# Mutating a nanobody against a PqqD family protein

The target, a bacterial PqqD family protein: MEFKKNVQVRKEKFGTVIFETLKEKVFVTNETGAEIIERLKEKKTPDVIVNELASLYGASKEAIANDVNCFIENMIDQEVLAR

The starting nanobody, numbered sequentially along the chain: QVQLQESGGGLVQAGGSLRLSCAASERTISKIDMGWFRQGPGKEREFAAAINGRNGKTYYADSVKGRFTISRDNDKNTVYLQMNSLKPDDTAVYYCAAEGKDRRKYNSGVIALNYWGQGTQVTVSS

The predicted pose of the binder on its target:
């Protein structure tokens, strides 16, 4: 799973801003979205991301997995990520 | 499709203030996400501010936080960017952006903007 080449990511204190430059789409995410994006840039799998974020937030893996998978599927649908 | 028209740009001295307006038509803004972006000379377009249309939460780039304020007036169908303590580095074309009709559902932490105005020039002299 990789970022499309027309995607630029800018980190901010509140989260992350994602620019998809081909179709001029922008996504502004909260801190959780920024954590997911950072780990995807490190080539981590969704399962690893879920485990790390569940530990980080002290939350159930089921709740985190739903958020992570939904975020990733949306980014694939928006052509930010490629499967 | 929503149509966006920015206004309020111009020439201002450093330390001054401007208020940008973005009038929307064809669609009400009361429940849609809106934002402001800017592109300075020789720079890539960068985020300035955004507002979540449903809960009113605001987001600011680190470079403008404390100086810029995004707001909206639903009666006038307009979003504003109040810019205070302006610096020469704020010189840019400022673009209004809005949530588009082909937006997918996202979790509550995501704003998606894919419809753009034509931009308004702000020039800050030293």
């Amino acid at each position: 799973m990789e970022f499309k080449k027309n995607v630029q990511v800018r980190k901010e204190k509140f989260g992350t801003v994602i620019f998809e430059t081909l179709k001029e789409k922008v996504f502004v995410t909260n801190e959780t979205g920024a954590e997911i994006i950072e780990r995807l840039k490190e080539k981590k799998t969704p399962d690893v991301i879920v485990n790390e974020l569940a530990s980080l937030y002290g939350a159930s893996k089921e709740a985190i997995a739903n958020d992570v998978n939904c975020f990733i599927e949306n980014m694939i649908d928006q052509e930010v990520l490629a499967r | 499709q929503v149509q966006l028209q920015e206004s309020g740009g111009g020439l201002v001295q450093a330390g001054g203030s401007l208020r940008l307006s973005c009038a929307a038509s064809e669609r009400t803004i009361s429940k849609i996400d809106m934002g402001w972006f800017r592109q300075g000379p020789g720079k890539e377009r960068e985020f300035a501010a955004a507002i979540n249309g449903r809960n009113g939460k605001t987001y600011y780039a680190d470079s403008v936080k404390g100086r810029f304020t995004i707001s909206r007036d639903n009666d006038k169908n307009t979003v504003y960017l109040q810019m205070n303590s302006l610096k020469p580095d704020d010189t840019a074309v400022y673009y209004c952006a809005a949530e588009g009709k082909d937006r997918r559902k996202y979790n509550s932490g995501v704003i998606a903007l894919n419809y753009w105005g034509q931009g308004t020039q702000v020039t800050v002299s030293s």

All structures and binding effects described here come from prediction, not measurement.

Round 1. The predicted outcome for phenylalanine in place of the binder's Leu113, in CDR3, is a loss. Both residues make a backbone hydrogen bond with Val26 on a target strand, and the ring adds contact with target Val28. However, binder Gly109 loses its backbone bond to target Asn30, suggesting that the extra bulk disturbs the loop.

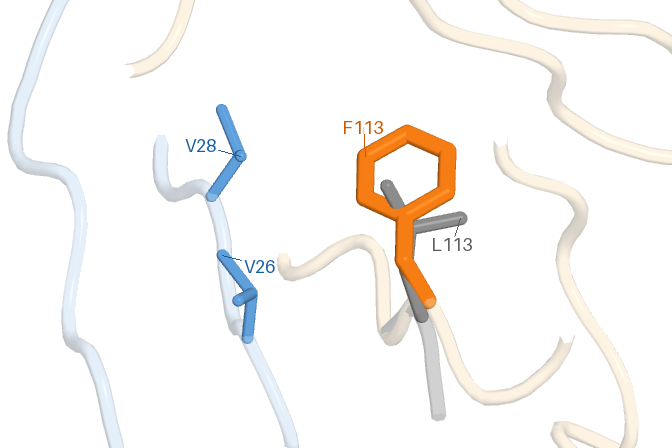
Phenylalanine in place of binder Leu113 near target Val26 and Val28, with the old side chain gray, the new one orange and target residues blue. Only one of the repeated predictions is pictured each time, with dashes for its possible hydrogen bonds; a bond that most other predictions lack is treated as absent in the text.

Round 2. With glutamine in place of Leu113, the binder is predicted to hold the target much less firmly. No reliable bound arrangement emerges. A polar amide may be a poor neighbor for the target's nonpolar Val26.

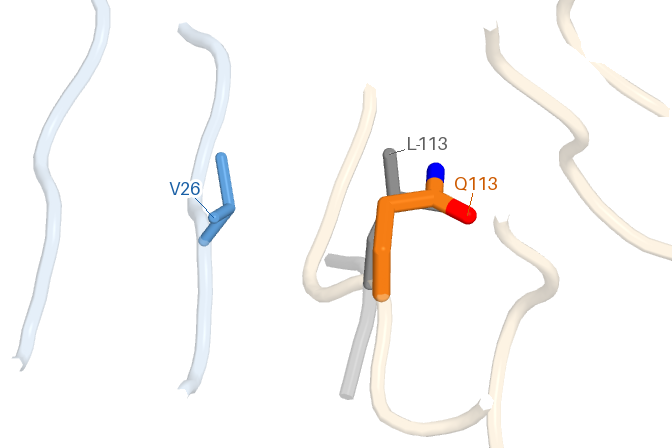
Glutamine in place of binder Leu113, with target Val26.

Round 3. Versus the parent sequence, a variant with arginine in place of Tyr106, proline in place of Leu113 and aspartate in place of Asn114 is predicted to bind far worse. Its placement is uncertain. Proline has no backbone NH and could disrupt pairing with target Val26, though any of the three mutations may contribute.

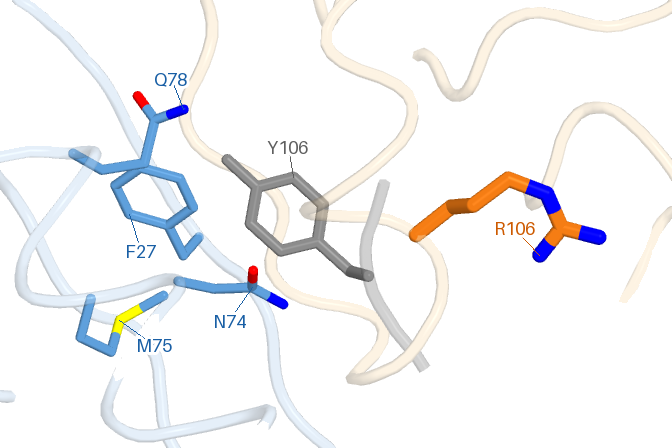
Arginine in place of binder Tyr106, laid onto the parent's pose, with target Phe27, Asn74, Met75 and Gln78.

Round 4. Carrying arginine in place of Gly53, serine in place of Tyr106 and proline in place of Asn107, the nanobody is predicted to be a stronger binder than its parent. Position 53, in CDR2, makes no lasting contact either way. Serine gives up the tyrosine's contacts with target Phe27 and Gln78, while proline rests against the target's helical Cys70 and Asn74, where asparagine only grazed Asp67. Proline may also stiffen the loop, but its share of the gain is unknown. This variant becomes the parent sequence.

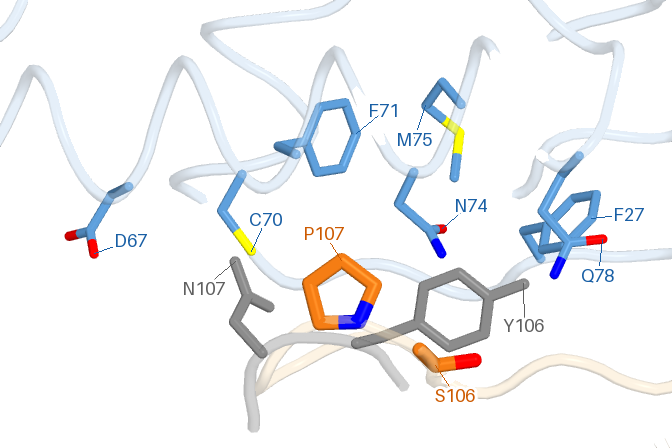
Proline and serine in place of binder Asn107 and Tyr106, with target residues including Phe27, Asp67, Cys70 and Asn74.

Round 5. In this model, glutamine in place of Gly109, proline in place of Val110 and aspartate in place of Ile111 appear to leave the binder far worse at binding. The original residues bond to the backbone of target Asn30 and Val28 and lean on Phe27 and Phe71. The variant finds no dependable position, perhaps because this stretch tolerates charge or backbone constraint poorly.

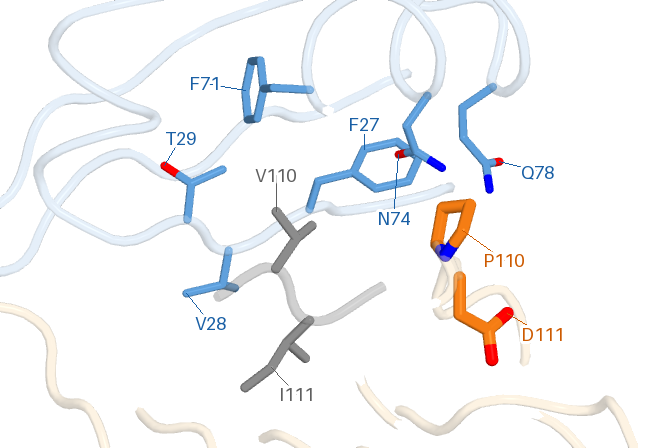
Proline and aspartate in place of binder Val110 and Ile111, laid onto the parent's pose, with target residues including Phe27, Val28 and Phe71.

Round 6. The variant with threonine in place of Arg104, arginine in place of Pro107 and aspartate in place of Ile111 is expected to bind much more weakly than the parent. Again the complex is poorly defined. Both this round and the previous one put a carboxylate beside the target's nonpolar Val28, a plausible but unproven culprit.

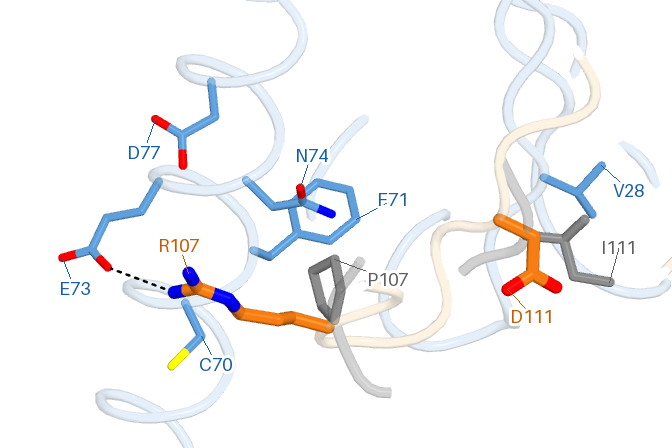
Arginine and aspartate in place of binder Pro107 and Ile111, with target residues including Val28, Cys70 and Asn74.

Round 7. For valine in place of Ile111, valine in place of Ala112 and serine in place of Asn114, the computed outcome is a gain. Binder Val111 keeps the backbone bond to target Val28 and now nestles against that residue, while positions 112 and 114 still touch target Phe27 and Lys25. Binder Ser106 also reaches target Cys70 and Phe71. Valine favors an extended backbone, which may help the pairing. All three mutations enter the parent sequence.

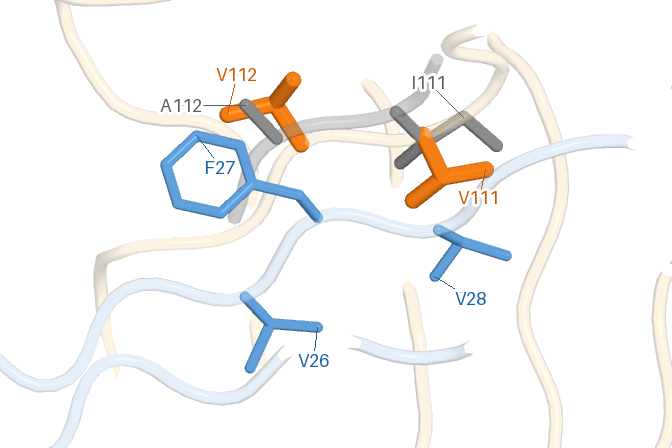
Valines in place of binder Ile111 and Ala112, with target Val26, Phe27 and Val28.

Round 8. With valine in place of Ile29, the binder is expected to hold the target about as firmly. Neither side chain at this CDR1 position engages the target, and the parent keeps isoleucine.

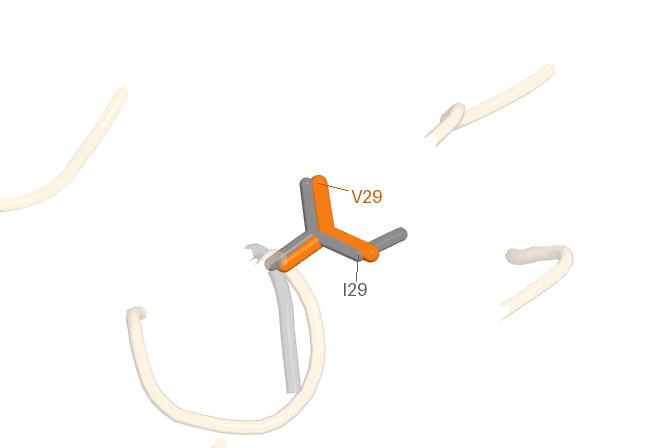
Valine in place of binder Ile29, with no target residue close enough to draw.

Round 9. Tyrosine in place of Pro107 is predicted to bind far worse than the parent. The ring touches target Cys70, Phe71 and Asn74, but binder Ser106 loses Cys70 and Phe71, and binder Asp102 loses its hydrogen bond to target Gln78. Proline's value may lie in shaping the loop for its neighbors.

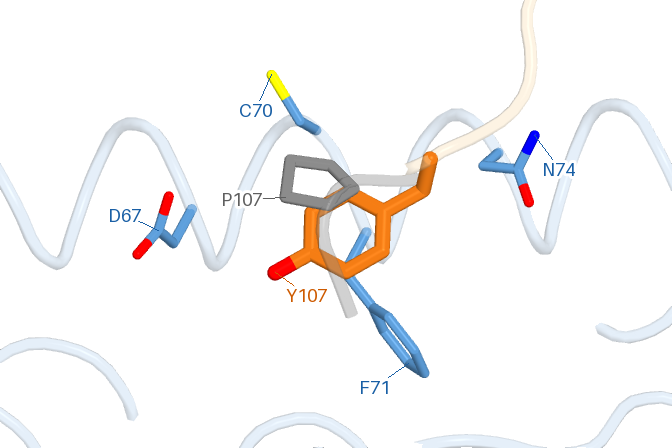
Tyrosine in place of binder Pro107, the old binder laid onto the new pose, with target Asp67, Cys70, Phe71 and Asn74.

Round 10. Carrying asparagine in place of Asp102, glutamate in place of Lys105 and threonine in place of Val111, the nanobody is modelled as a much weaker binder. Position 102 loses a salt bridge with target Lys25 and the bond to Gln78, while 105 remains peripheral. Threonine keeps valine's contacts but brings a hydroxyl near target Val28. The framework's Glu46 also loses its salt bridge with target Arg10, so several causes are possible.

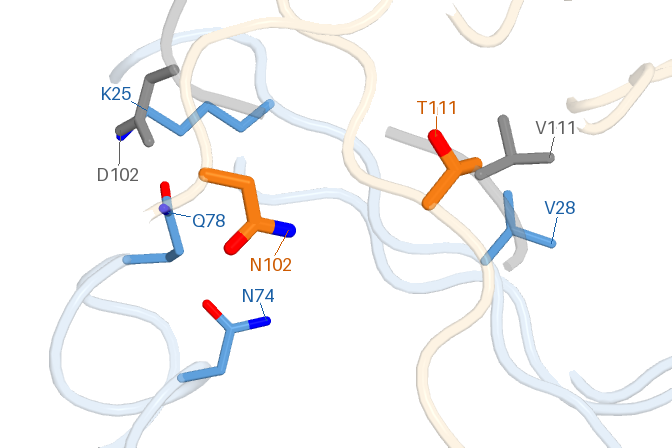
Threonine and asparagine in place of binder Val111 and Asp102, with target Lys25, Val28, Asn74 and Gln78.

Round 11. Tyrosine in place of Arg104, asparagine in place of Ser108 and methionine in place of Leu113 appear in the model to weaken binding. Asparagine adds a hydrogen bond to target Asn30, and methionine retains leucine's contacts. Tyrosine cannot keep the salt bridge with target Asp77, and binder Ser106 slips off target Cys70, losses that may outweigh the new bond.

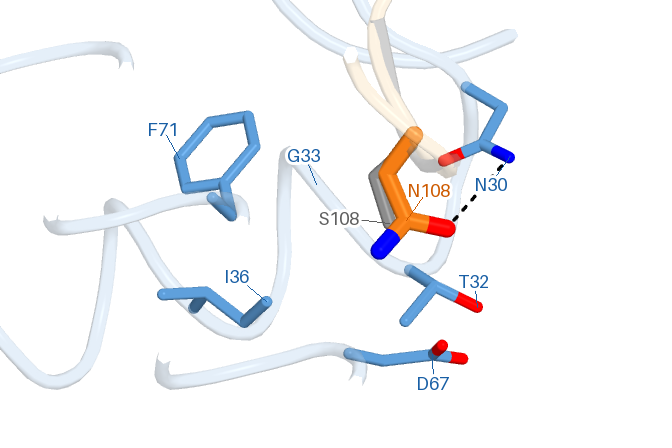
Asparagine in place of binder Ser108, with target residues including Asn30, Thr32 and Phe71.

Round 12. The variant with histidine in place of Pro107, asparagine in place of Val110 and phenylalanine in place of Val111 is predicted to show far weaker binding. Phenylalanine preserves its position's contacts, but histidine loses target Asp67, and asparagine trades a backbone bond with target Val28 for a bond to Asn30. Binder Ser106 leaves the helix, suggesting a poorer fit along the loop.

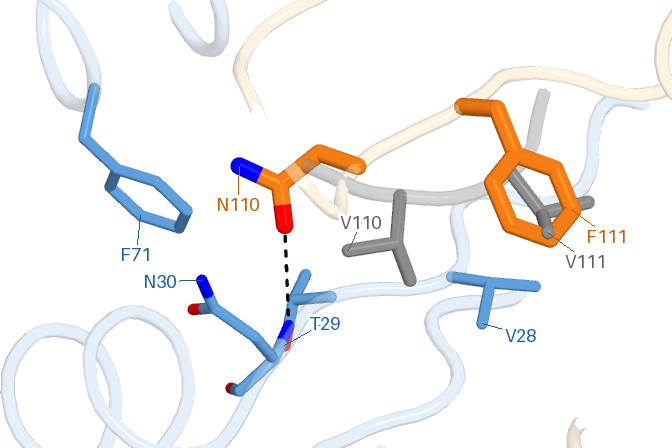
Asparagine and phenylalanine in place of binder Val110 and Val111, with target Val28, Thr29, Asn30 and Phe71.

Round 13. For aspartate in place of Glu99, phenylalanine in place of Leu113 and aspartate in place of Ser114, the predicted result is a loss. Position 99 stays clear of the target. The ring again reaches target Val28, while binder Asp114 only brushes target Glu24 and Lys25. Round 1 makes phenylalanine a reasonable suspect.

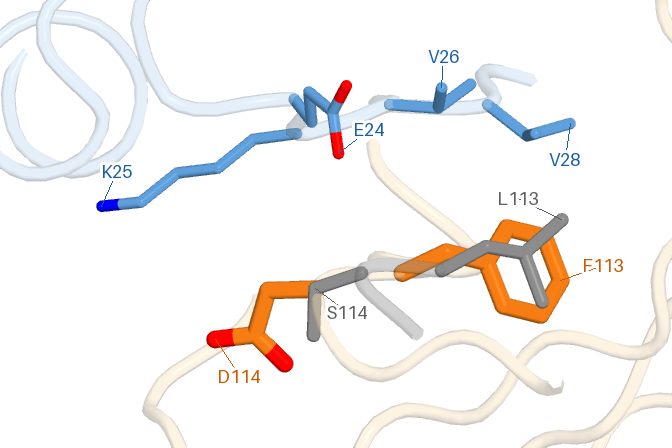
Phenylalanine and aspartate in place of binder Leu113 and Ser114, with target Glu24, Lys25, Val26 and Val28.

Round 14. With threonine in place of Tyr59, phenylalanine in place of Leu113 and arginine in place of Ser114, the modelled binder holds the target much less firmly. Threonine, in CDR2, still touches target Phe14. The ring at 113 rests on target Val28 instead of Val26, arginine only skims target Glu24 and Lys25, and binder Ser106 loses its helix contacts. Bulk at 113 and 114 may unseat the loop.

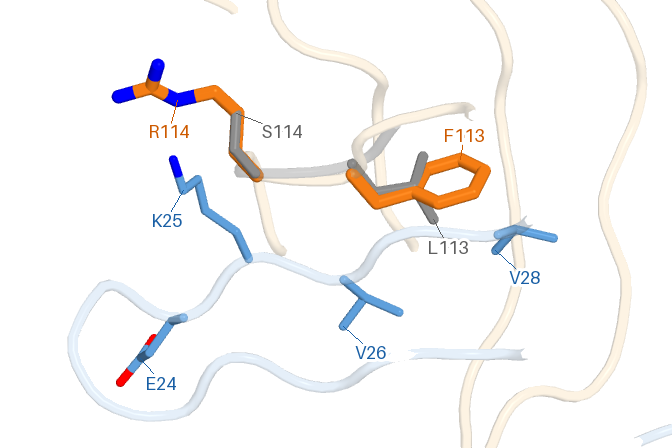
Phenylalanine and arginine in place of binder Leu113 and Ser114, with target Glu24, Lys25, Val26 and Val28.

Round 15. Against the parent sequence, proline in place of Gly109, aspartate in place of Val112 and valine in place of Leu113 are together predicted to bind far worse. No trustworthy complex results. Aspartate would face the target's aromatic Phe27 and proline could distort the backbone, but their effects cannot be separated.

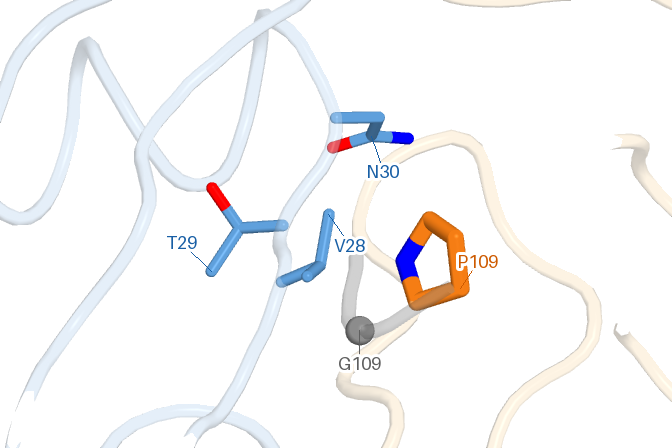
Proline in place of binder Gly109, with target Val28, Thr29 and Asn30.

Round 16. Carrying glycine in place of Pro107, aspartate in place of Ser108 and aspartate in place of Ser114, the nanobody is expected to be a far weaker binder. Glycine loses proline's contacts with target Asp67 and Cys70. Position 108 abandons target Asn30, Thr32 and Phe71 for a hydrogen bond to Asn74, while 114 stays against target Lys25. The loop seems to have shifted on the helix.

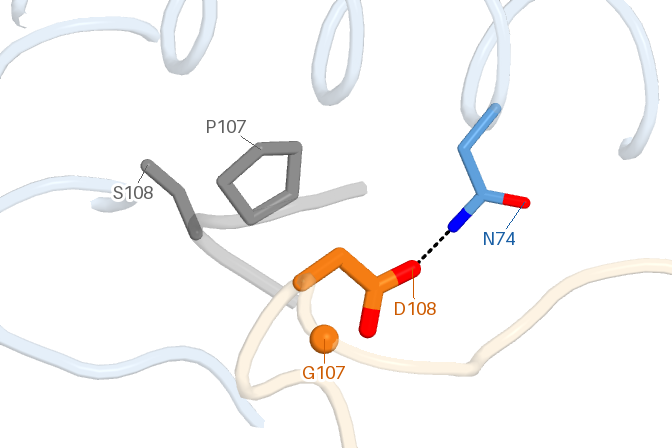
Aspartate and glycine in place of binder Ser108 and Pro107, the old binder laid onto the new pose, with target Asn74.

Round 17. In this model, asparagine in place of Pro107 appears to leave the binder much worse at binding. The restored starting residue hardly reaches target Cys70. Binder Ser106 loses its helix contacts and Ser108 its backbone bond to target Asn30, supporting the inference that proline organizes this stretch.

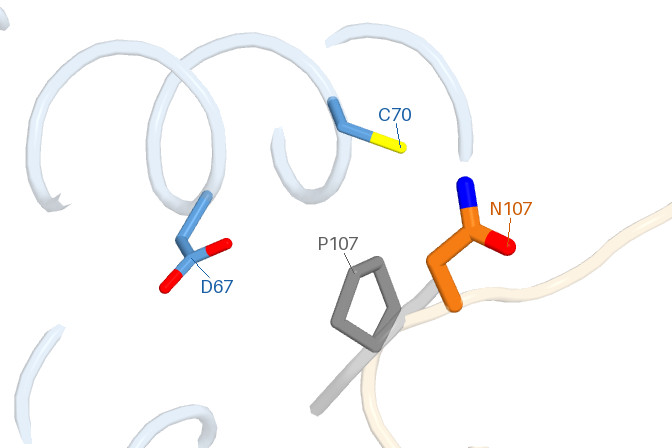
Asparagine in place of binder Pro107, with target Asp67 and Cys70.

Round 18. The variant with isoleucine in place of Gly109 is predicted to bind more strongly than the parent. Glycine only grazes target Val28 and Thr29, whereas isoleucine settles against Phe27, Phe71 and Asn74. Its nonpolar side chain likely fills space between the target's strand and helix. The mutation is carried forward.

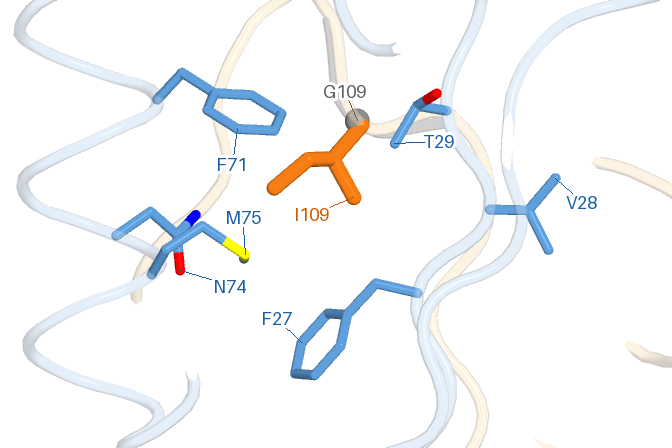
Isoleucine in place of binder Gly109, with target residues including Phe27, Phe71 and Asn74.

Round 19. The computed outcome for tyrosine in place of Arg104 is a wash. Arginine has no lasting target contact in this parent. Tyrosine touches target Gln78, but binder Ile109 loses target Asn74, so the changes may cancel. Arginine stays.

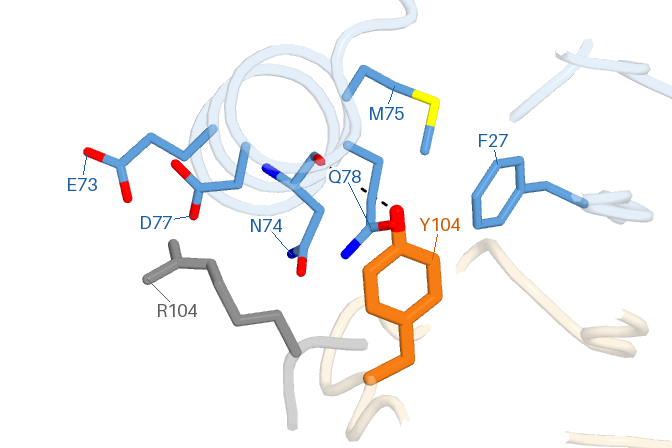
Tyrosine in place of binder Arg104, with target residues including Asn74, Asp77 and Gln78.

The best design overall combines the mutations of rounds 4, 7 and 18. It has a confidently modelled interface and is predicted to bind far better than the starting nanobody.

Its sequence is: QVQLQESGGGLVQAGGSLRLSCAASERTISKIDMGWFRQGPGKEREFAAAINRRNGKTYYADSVKGRFTISRDNDKNTVYLQMNSLKPDDTAVYYCAAEGKDRRKSPSIVVVLSYWGQGTQVTVSS

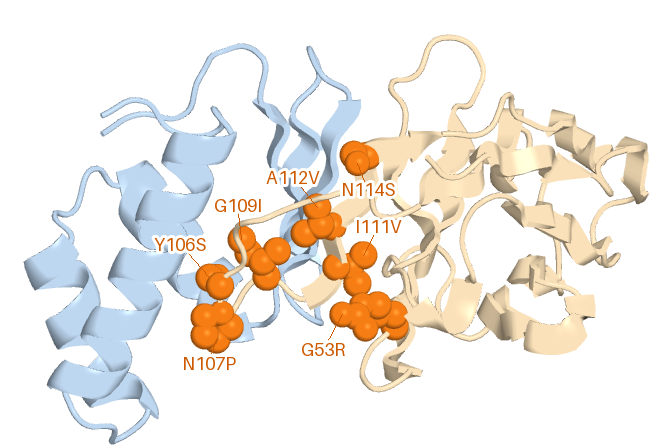
The final complex, with the target pale blue, the binder pale orange and side chains that differ from the start as orange spheres.

The predictions favor a CDR3 that pairs with the target's strand while resting on its helix. Binder Ser108, Val110, Val111 and Leu113 supply backbone bonds to target Asn30, Val28 and Val26. The best-supported side chains are proline at binder position 107, a branched nonpolar residue at 109 against target Phe27 and Phe71, and leucine at 113. Serines at 106 and 114 and valines at 111 and 112 also suit the model, though they arrive only in combinations.

Outside CDR3, the modelled interface uses aromatic binder residues (Phe37, Phe47, Tyr59 and Trp116) against target Phe14, Val17, Phe19 and Val26, and acidic binder Glu44 and Glu46 against target Arg10. The predictions discourage replacing Pro107, putting an aromatic ring or polar amide at 113 and, less certainly, introducing charge or proline from 109 to 113. On this target, a new contact seems worthwhile only when the rest of the loop stays seated.